# Nanobody substitutions against CheD

The target was the probable chemoreceptor glutamine deamidase CheD from Pararhodospirillum.

Target sequence: MIPMTNDPTISRRRVVDPRTGSTLIRLQRSEHHVSRVLSEVLSCEIAACVALCVHDGQRSLGGMMSVLLPARSQDAMVSAACERYGVHVLERLFIDLERAGGRRTRLEARLYGGAERDPADLSAGPRTVALIERVLEEWGIVISEQDTGGLNVRRVQFSPVTGRARVSVLDEVRADQILLQEVRRAPVLMHGPSGTIEVYE

Starting nanobody, numbered sequentially along the chain: QVQLVESGGGLVQPRGSLRLSCAASGFTFSSYDMSWYRQAPGKEREMVSTINSNGALTNYSDSVKGRFTISRDNAKNTVYLHMNSLKPEDTAVYYCNAFLRYEDPWGQGTQVTVSS

Predicted complex (target, then binder):
């Protein structure tokens, strides 16, 4: 199956619970979502990818993103481009969060995933965690909960309005499926028209 | 024009109860989530409780969970906060708010004072 909407920025999916009106919004690698709606729950299933959940408790809003850095390279230019890519994904989340009325100075963060499972580079998950930790520290954003690394593949469900998260460990059959999806969505690194290293999704 | 008018505040003794009301107008009330916030002197405004548009889902800050109950009456365009087991640290101006797309309306609020 080759869905027409396999673009990482468009692959959100919504499921509504008719009993409560709760909406589950599924995110994939390099996607983010910001919400001010109490009934919306953001969800992702992640192996090596890292989920960042942020909550502004004073404005009752928040967001979630998922990201995974590309495999390590010995080439310093490639490494720098990969880091810029990771920072850019975070910046997209925070731009939307501020547009919704959130403020970085009020945010509390939760961090999940980053398993040592990427077959191209077992360190990709932990490196992504470290990048996010460094950026959050530079921005003065407190991490209130963290469940990262190891071999677990996780389902994360996050309520942006309440700031609450629920994390489940997935069985190995489901974990293998998720890992394959993460690999298929890996960005491509190429020399761009300007001669610099660029990251393509 | 969006208006939110809070009422029902007052002076109450510790362990007492109070019920706040917020009358809303100028928007389709039944389409929006409603929240209560409070602001104590010298502190930032903080979320107290939120209720979704049809009233099926509620959320409370940890500091008020189990003591406060949020409700709404969509026929009267009103949201309520029933406060039980009040403590001196609940002293604040209480505001209601709706998460409107292009507006962030605030009313004058209603003062709740719990004697120490």
């Amino acid at each position: 199956m080759i869905p027409m909407t396999n673009d990482p920025t468009i692959s959100r999916r919504r499921v509504v619970d008719p009993r409560t009106g709760s909406t589950l919004i599924r995110l994939q690698r390099s996607e983010h979502h910001v919400s001010r709606v109490l009934s919306e729950v953001l969800s992702c299933e992640i192996a090596a990818c890292v989920a960042l959940c942020v909550h502004d408790g004073q404005r009752s809003l928040g967001g979630m993103m998922s990201v995974l850095l590309p495999a390590r390279s010995q080439d310093a230019m490639v490494s720098a481009a990969c880091e810029r890519y990771g920072v850019h994904v975070l910046e997209r989340l925070f731009i939307d969060l501020e547009r919704a009325g959130g403020r970085r100075t009020r945010l509390e963060a939760r961090l999940y995933g980053g398993a040592e499972r990427d077959p191209a580079d077992l360190s990709a998950g932990p490196r992504t965690v470290a990048l996010i930790e460094r950026v959050l520290e530079e921005w003065g954003i407190v991490i209130s909960e963290q469940d990262t690394g190891g071999l677990n593949v996780r389902r994360v469900q996050f309520s942006p309005v309440t700031g609450r998260a629920r994390v489940s460990v997935l069985d190995e059959v489901r974990a293998d499926q998720i890992l394959l999806q993460e690999v298929r969505r890996a960005p491509v690194l190429m020399h761009g028209p300007s001669g610099t290293i660029e990251v393509y999704e | 024009q969006v208006q939110l008018v809070e009422s029902g505040g007052g002076l109450v003794q510790p362990r007492g109860s109070l019920r706040l009301s917020c009358a809303a107008s100028g928007f389709t009330f039944s389409s929006y989530d409603m929240s209560w916030y409070r602001q104590a002197p010298g502190k930032e405004r903080e979320m107290v409780s939120t209720i979704n548009s049809n009233g099926a889902l509620t959320n409370y800050s940890d500091s008020v969970k189990g003591r406060f109950t949020i409700s709404r009456d969509n026929a009267k365009n009103t949201v309520y906060l029933h406060m039980n087991s009040l403590k001196p640290e609940d002293t604040a101006v209480y505001y209601c708010n709706a998460f409107l797309r292009y507006e962030d309306p605030w009313g004058q609020g209603t003062q709740v004072t719990v004697s120490s």

Every structure and binding outcome here was computed, not measured.

## Round 1: R101L

R101L in CDR3 lowered predicted affinity, so the starting design remained the baseline. The arginine had only grazed target R36, yet the leucine variant could not be placed reliably. A charged side chain may suit this spot, though that marginal contact does not explain the loss.

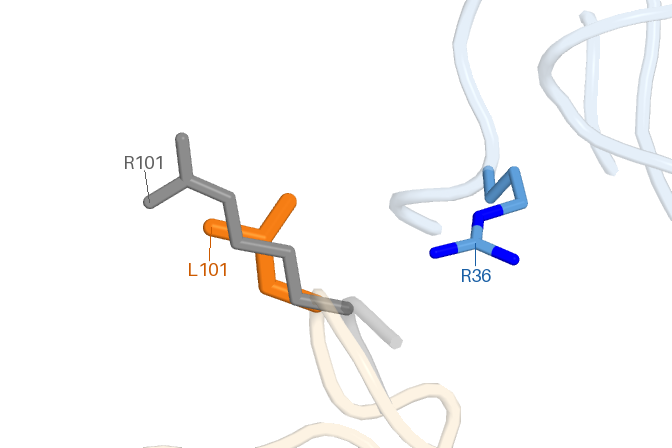
R101L beside target R36, with the old side chain in gray, the new one in orange and target residues in blue. Only one of the repeated predictions is pictured each time, with dashes for its possible hydrogen bonds; a bond that most other predictions lack is treated as absent in the text.

## Round 2: D33Y

D33Y in CDR1 came out far behind in the prediction. The aspartate had hydrogen-bonded to the backbone of target L38, and no dependable binding mode emerged without it. A short carboxylate is a good partner for a backbone NH, and tyrosine probably could not reproduce that geometry.

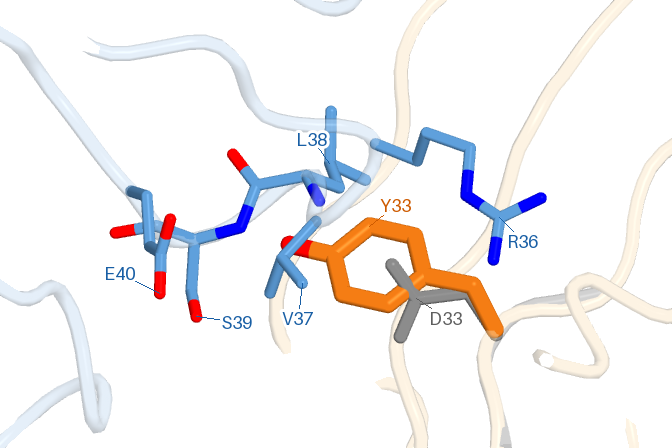
D33Y superimposed on the baseline pose, with target residues R36 through E40.

## Round 3: T50F

Predicted affinity fell sharply with T50F in CDR2. Threonine had rested against target L38, whereas the variant's placement was uncertain. Phenylalanine often pairs well with leucine, but here the ring may have needed more room than was available.

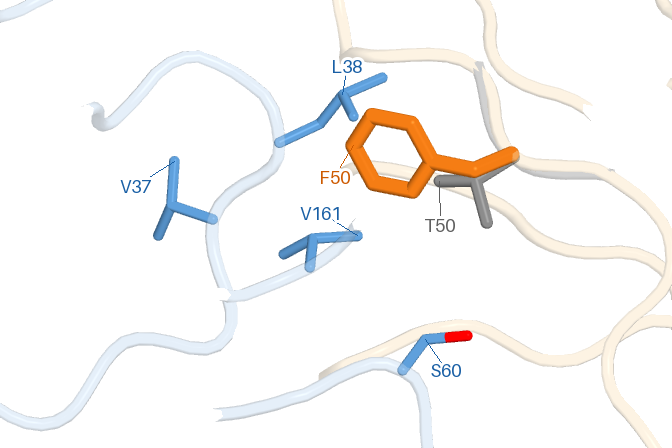
T50F overlaid on the baseline pose, near target V37, L38, S60 and V161.

## Round 4: L57W

L57W in CDR2 was expected to reduce affinity greatly. The leucine had lain against target L38 and S39, and tryptophan gave no convincing complex. Its broad, rigid ring was plausibly a poor match for a surface that accommodated a branched aliphatic chain.

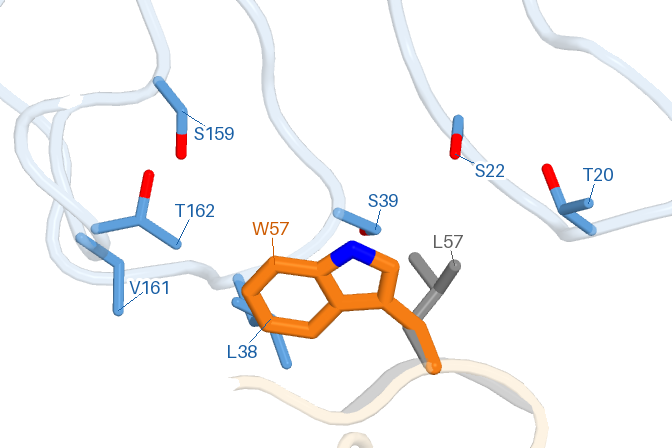
L57W in the baseline pose, with target neighbours including T20, L38, S39 and T162.

## Round 5: N52Q

N52Q in CDR2 came out behind in the prediction. Asparagine had sat against target L38, while the glutamine variant had no well-defined docking position. Since the amide was retained, the extra length and flexibility were the likely problem.

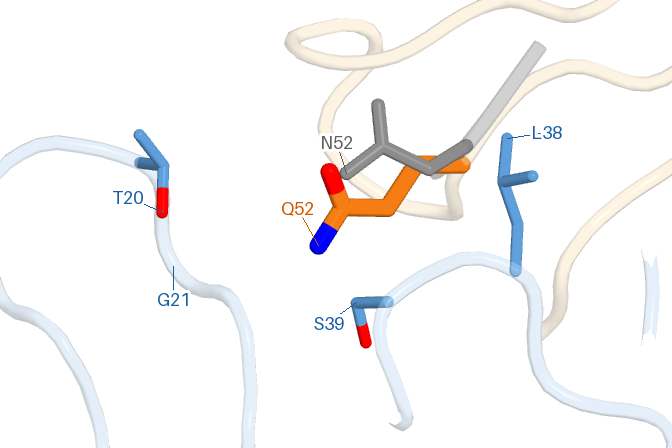
N52Q with target T20, G21, L38 and S39.

## Round 6: L57R

With L57R, predicted affinity dropped steeply. Leucine's fit against target L38 and S39 gave way to an unreliable complex. Pressing a charged group onto a partly nonpolar patch means stripping away its water, which may have been too costly.

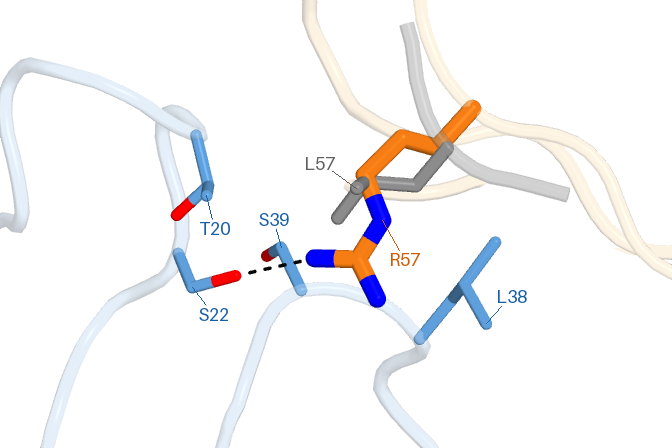
L57R alongside target T20, S22, L38 and S39.

## Round 7: I51H

I51H in CDR2 reduced predicted affinity. Isoleucine had made only glancing contact with target L38, and the histidine variant's orientation was unresolved. This position usually points into a nanobody's core, so a polar ring may have disturbed the support beneath the loop.

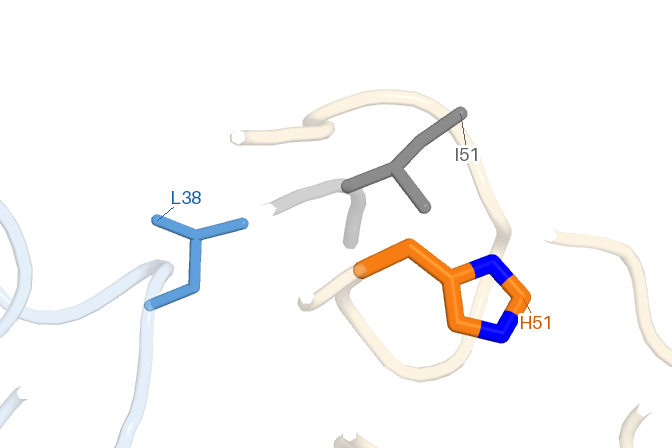
I51H and target L38.

## Round 8: T50Y

The prediction put T50Y far behind the baseline. Where threonine had fitted against target L38, tyrosine yielded no trustworthy arrangement. It kept a hydroxyl yet fared badly, as phenylalanine had, suggesting that aromatic bulk was the shared difficulty.

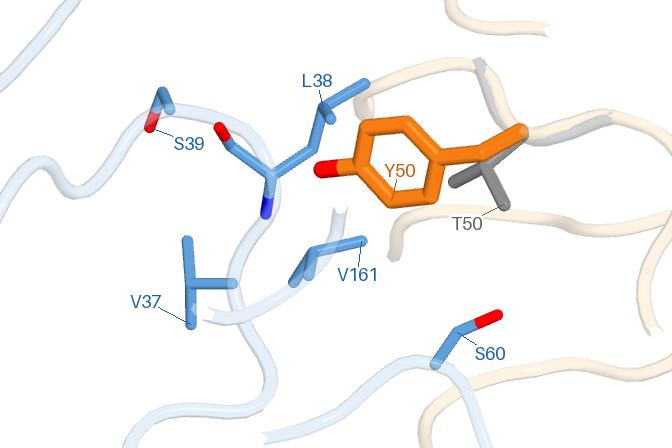
T50Y superimposed on the baseline pose, among target V37, L38, S39, S60 and V161.

## Round 9: N59Y

Predicted affinity fell with N59Y in CDR2. Asparagine had leaned on target T162 and hydrogen-bonded to target R164, but the variant was too uncertain for contacts to be assigned. The compact amide probably fitted between these polar neighbours better than a large ring could.

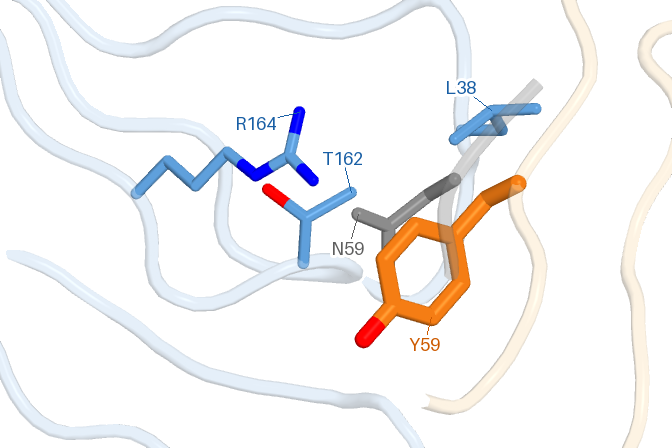
N59Y with target L38, T162 and R164.

## Round 10: L100M

L100M in CDR3 was expected to reduce affinity, leaving the starting design as the baseline. Leucine had hydrogen-bonded to target R36 through its own backbone, and the methionine variant did not dock convincingly. Methionine has the same backbone groups, so that contact alone does not explain the result.

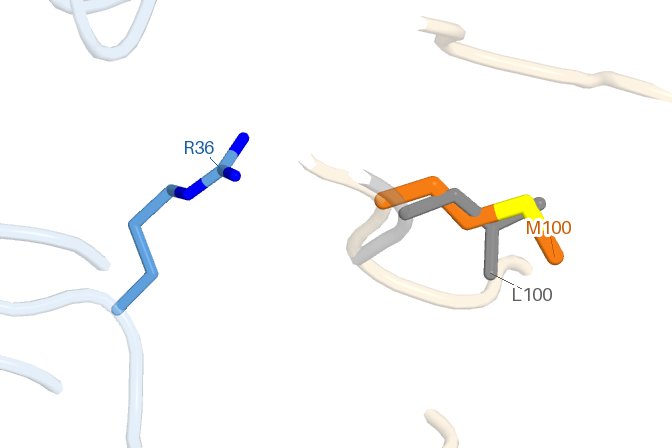
L100M overlaid on the baseline pose, next to target R36.

## Round 11: Y102S

Y102S in CDR3 raised predicted affinity and became the baseline. Tyrosine had lacked a consistent partner, whereas the serine's backbone hydrogen-bonded to target R59. Meanwhile, binder F99 lost its contact with target S60, and binder D104 lost its salt bridge to target R59. Removing the ring may have let the loop settle differently, with a benefit that outweighed those losses.

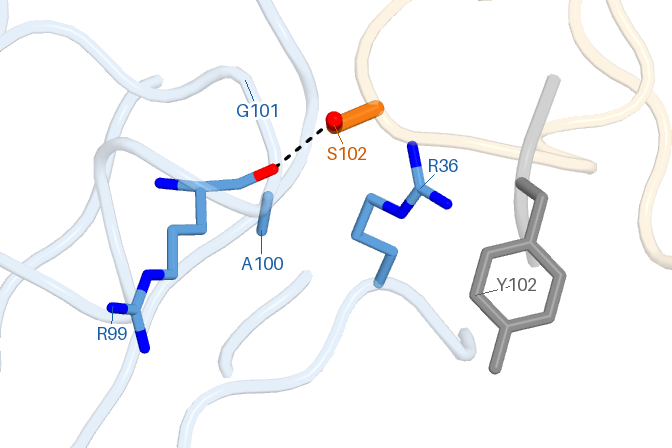
Y102S with the earlier binder aligned to the variant's pose, near target R36, R99, A100 and G101.

## Round 12: N59G

N59G came out far behind the Y102S baseline in the prediction. Asparagine had still touched target T162, and the glycine variant could not be positioned with confidence. Glycine removes the side chain and loosens the backbone. Together with N59Y, this suggested a need for a moderately sized residue.

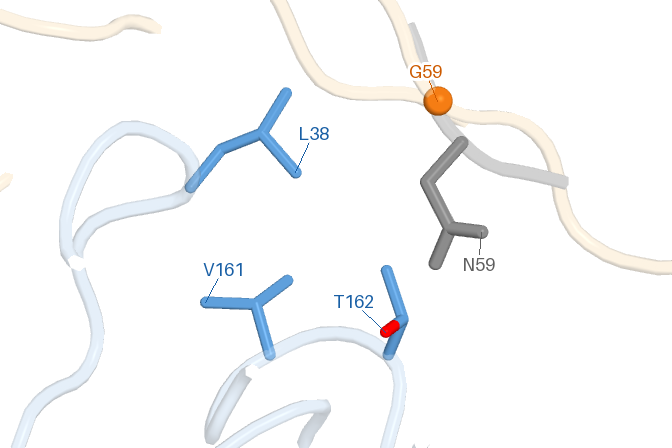
N59G near target L38, V161 and T162.

## Round 13: N52H

A large fall in predicted affinity followed N52H. Asparagine had contacted target L38, while histidine left the binding mode in doubt. Both histidine and glutamine are larger than asparagine, so space here may be tight.

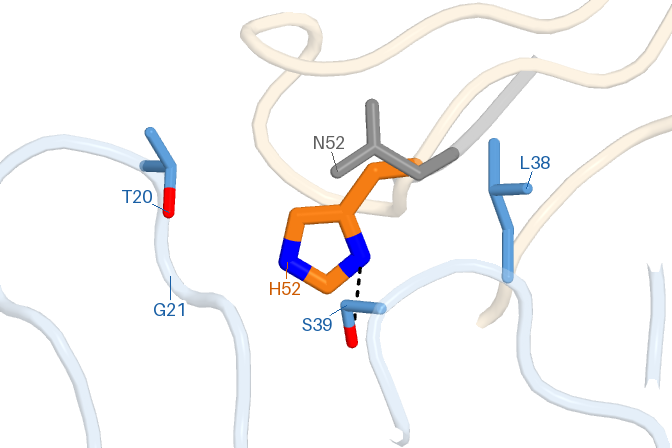
N52H beside target T20, G21, L38 and S39.

## Round 14: S102D

S102D lowered predicted affinity, and serine was kept. The backbone hydrogen bond to target R59 disappeared, aspartate found no lasting partner, and the nanobody shifted. Target R36 gained a salt bridge with binder D104 but lost a hydrogen bond to the backbone of binder F99. Another negative charge beside binder E103 and D104 may have favored a less suitable loop shape.

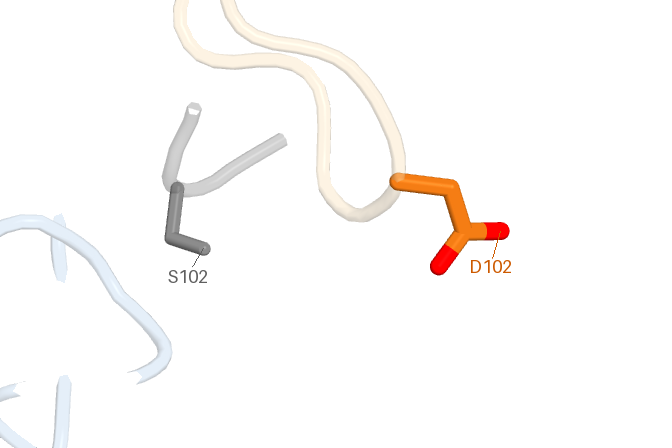
S102D with the earlier binder aligned to the variant's pose and no target residue close enough to draw.

## Round 15: S53P

S53P in CDR2 was expected to enhance affinity, making S53P/Y102S the baseline. Neither serine nor proline touched the target consistently. Elsewhere, binder E103 gained a salt bridge with target R103, and binder N52 lost its contact with target L38. Proline restricts the backbone and may have steadied the loop, so any benefit was probably indirect.

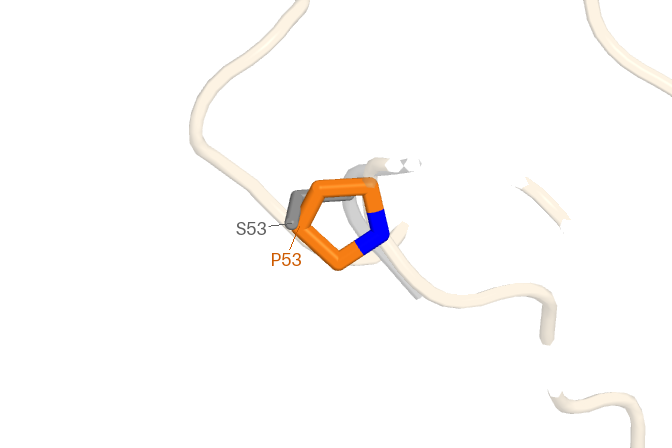
S53P, with no target residue within drawing range.

## Round 16: L100N

L100N came out ahead in the prediction and joined the baseline. Leucine had by then only brushed target R36, and asparagine made no persistent contact.

Most changes appeared in the framework. Binder E44 gained a salt bridge to target R106, while binder M47 formed a backbone-to-backbone hydrogen bond with target Q58 and settled against target S60. Binder Y37 lost its contact with target Q58 and its hydrogen bond to target S60, and binder S102 lost its bond to target R59. Unlike methionine, a small polar residue may have reshaped CDR3 and let the framework seat differently, though the two were tried on different baselines.

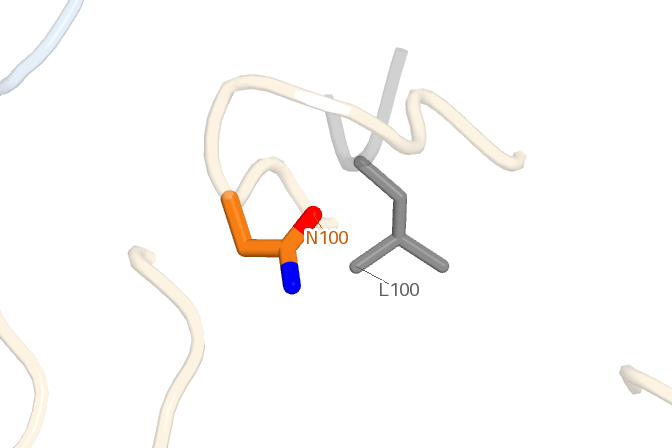
L100N with the earlier binder aligned to the variant's pose and no target residue near enough to show.

## Round 17: L57Y

Predicted affinity fell with L57Y, so leucine stayed. Tyrosine preserved the contacts with target T20, L38 and S39, reached target S22 and hydrogen-bonded to target T20, but binder A56 lost its own contact with that threonine. The ring may have displaced its neighbour. Added contacts did not ensure a better prediction, and all the longer replacements here trailed leucine.

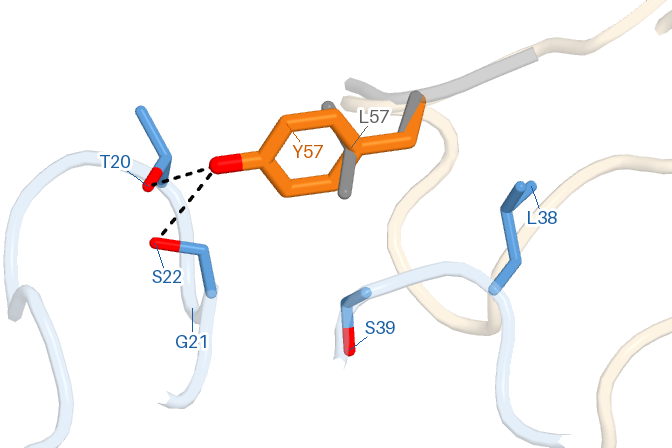
L57Y among target T20, G21, S22, L38 and S39.

## The resulting design: S53P/L100N/Y102S

The best design carried S53P/L100N/Y102S. It came out far ahead of the start in the prediction, with a confidently modelled interface.

Final sequence: QVQLVESGGGLVQPRGSLRLSCAASGFTFSSYDMSWYRQAPGKEREMVSTINPNGALTNYSDSVKGRFTISRDNAKNTVYLHMNSLKPEDTAVYYCNAFNRSEDPWGQGTQVTVSS

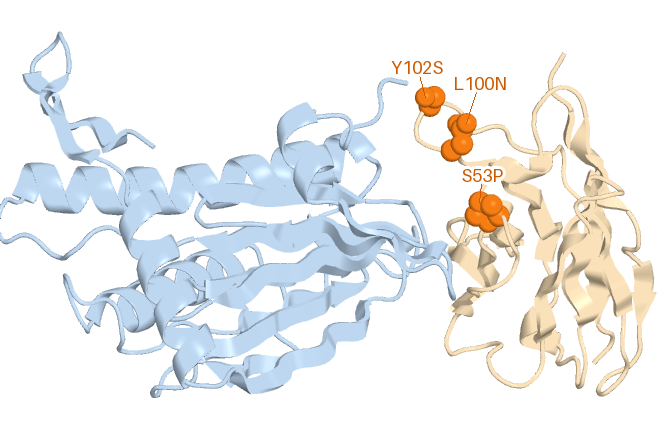
The whole final complex, with the target in pale blue, the binder in pale orange and the S53P/L100N/Y102S side chains as orange spheres.

## What the predictions favor against CheD

Around target L38, the predictions favored a close fit from modest side chains: binder D33 to hydrogen-bond with the backbone, a small T50, and an aliphatic L57 that also covered target T20 and S39. They preferred a compact asparagine at binder position 59, against target T162, and retention of binder I51 and N52.

The framework carried another part of the modelled interface. Binder E44 through M47 engaged target Q58, the acidic E44 paired with target R106, and binder Y37 hydrogen-bonded to the backbone of target R59. In CDR3, aromatic F99 and acidic D104 met target R36. None of these positions was varied, so their preferences are inferred from contacts alone. Binder R101 ended up against target V37 and salt-bridged to target E40, which supports a positive charge there despite nearby target R14.

The predicted gains came from positions with little or no side-chain contact: proline at binder position 53, and small, neutral, polar residues at 100 and 102. The predictions favored keeping those while avoiding aromatic bulk at binder positions 33, 50, 57 and 59, larger residues at 52, arginine at 57, glycine at 59 and aspartate at 102.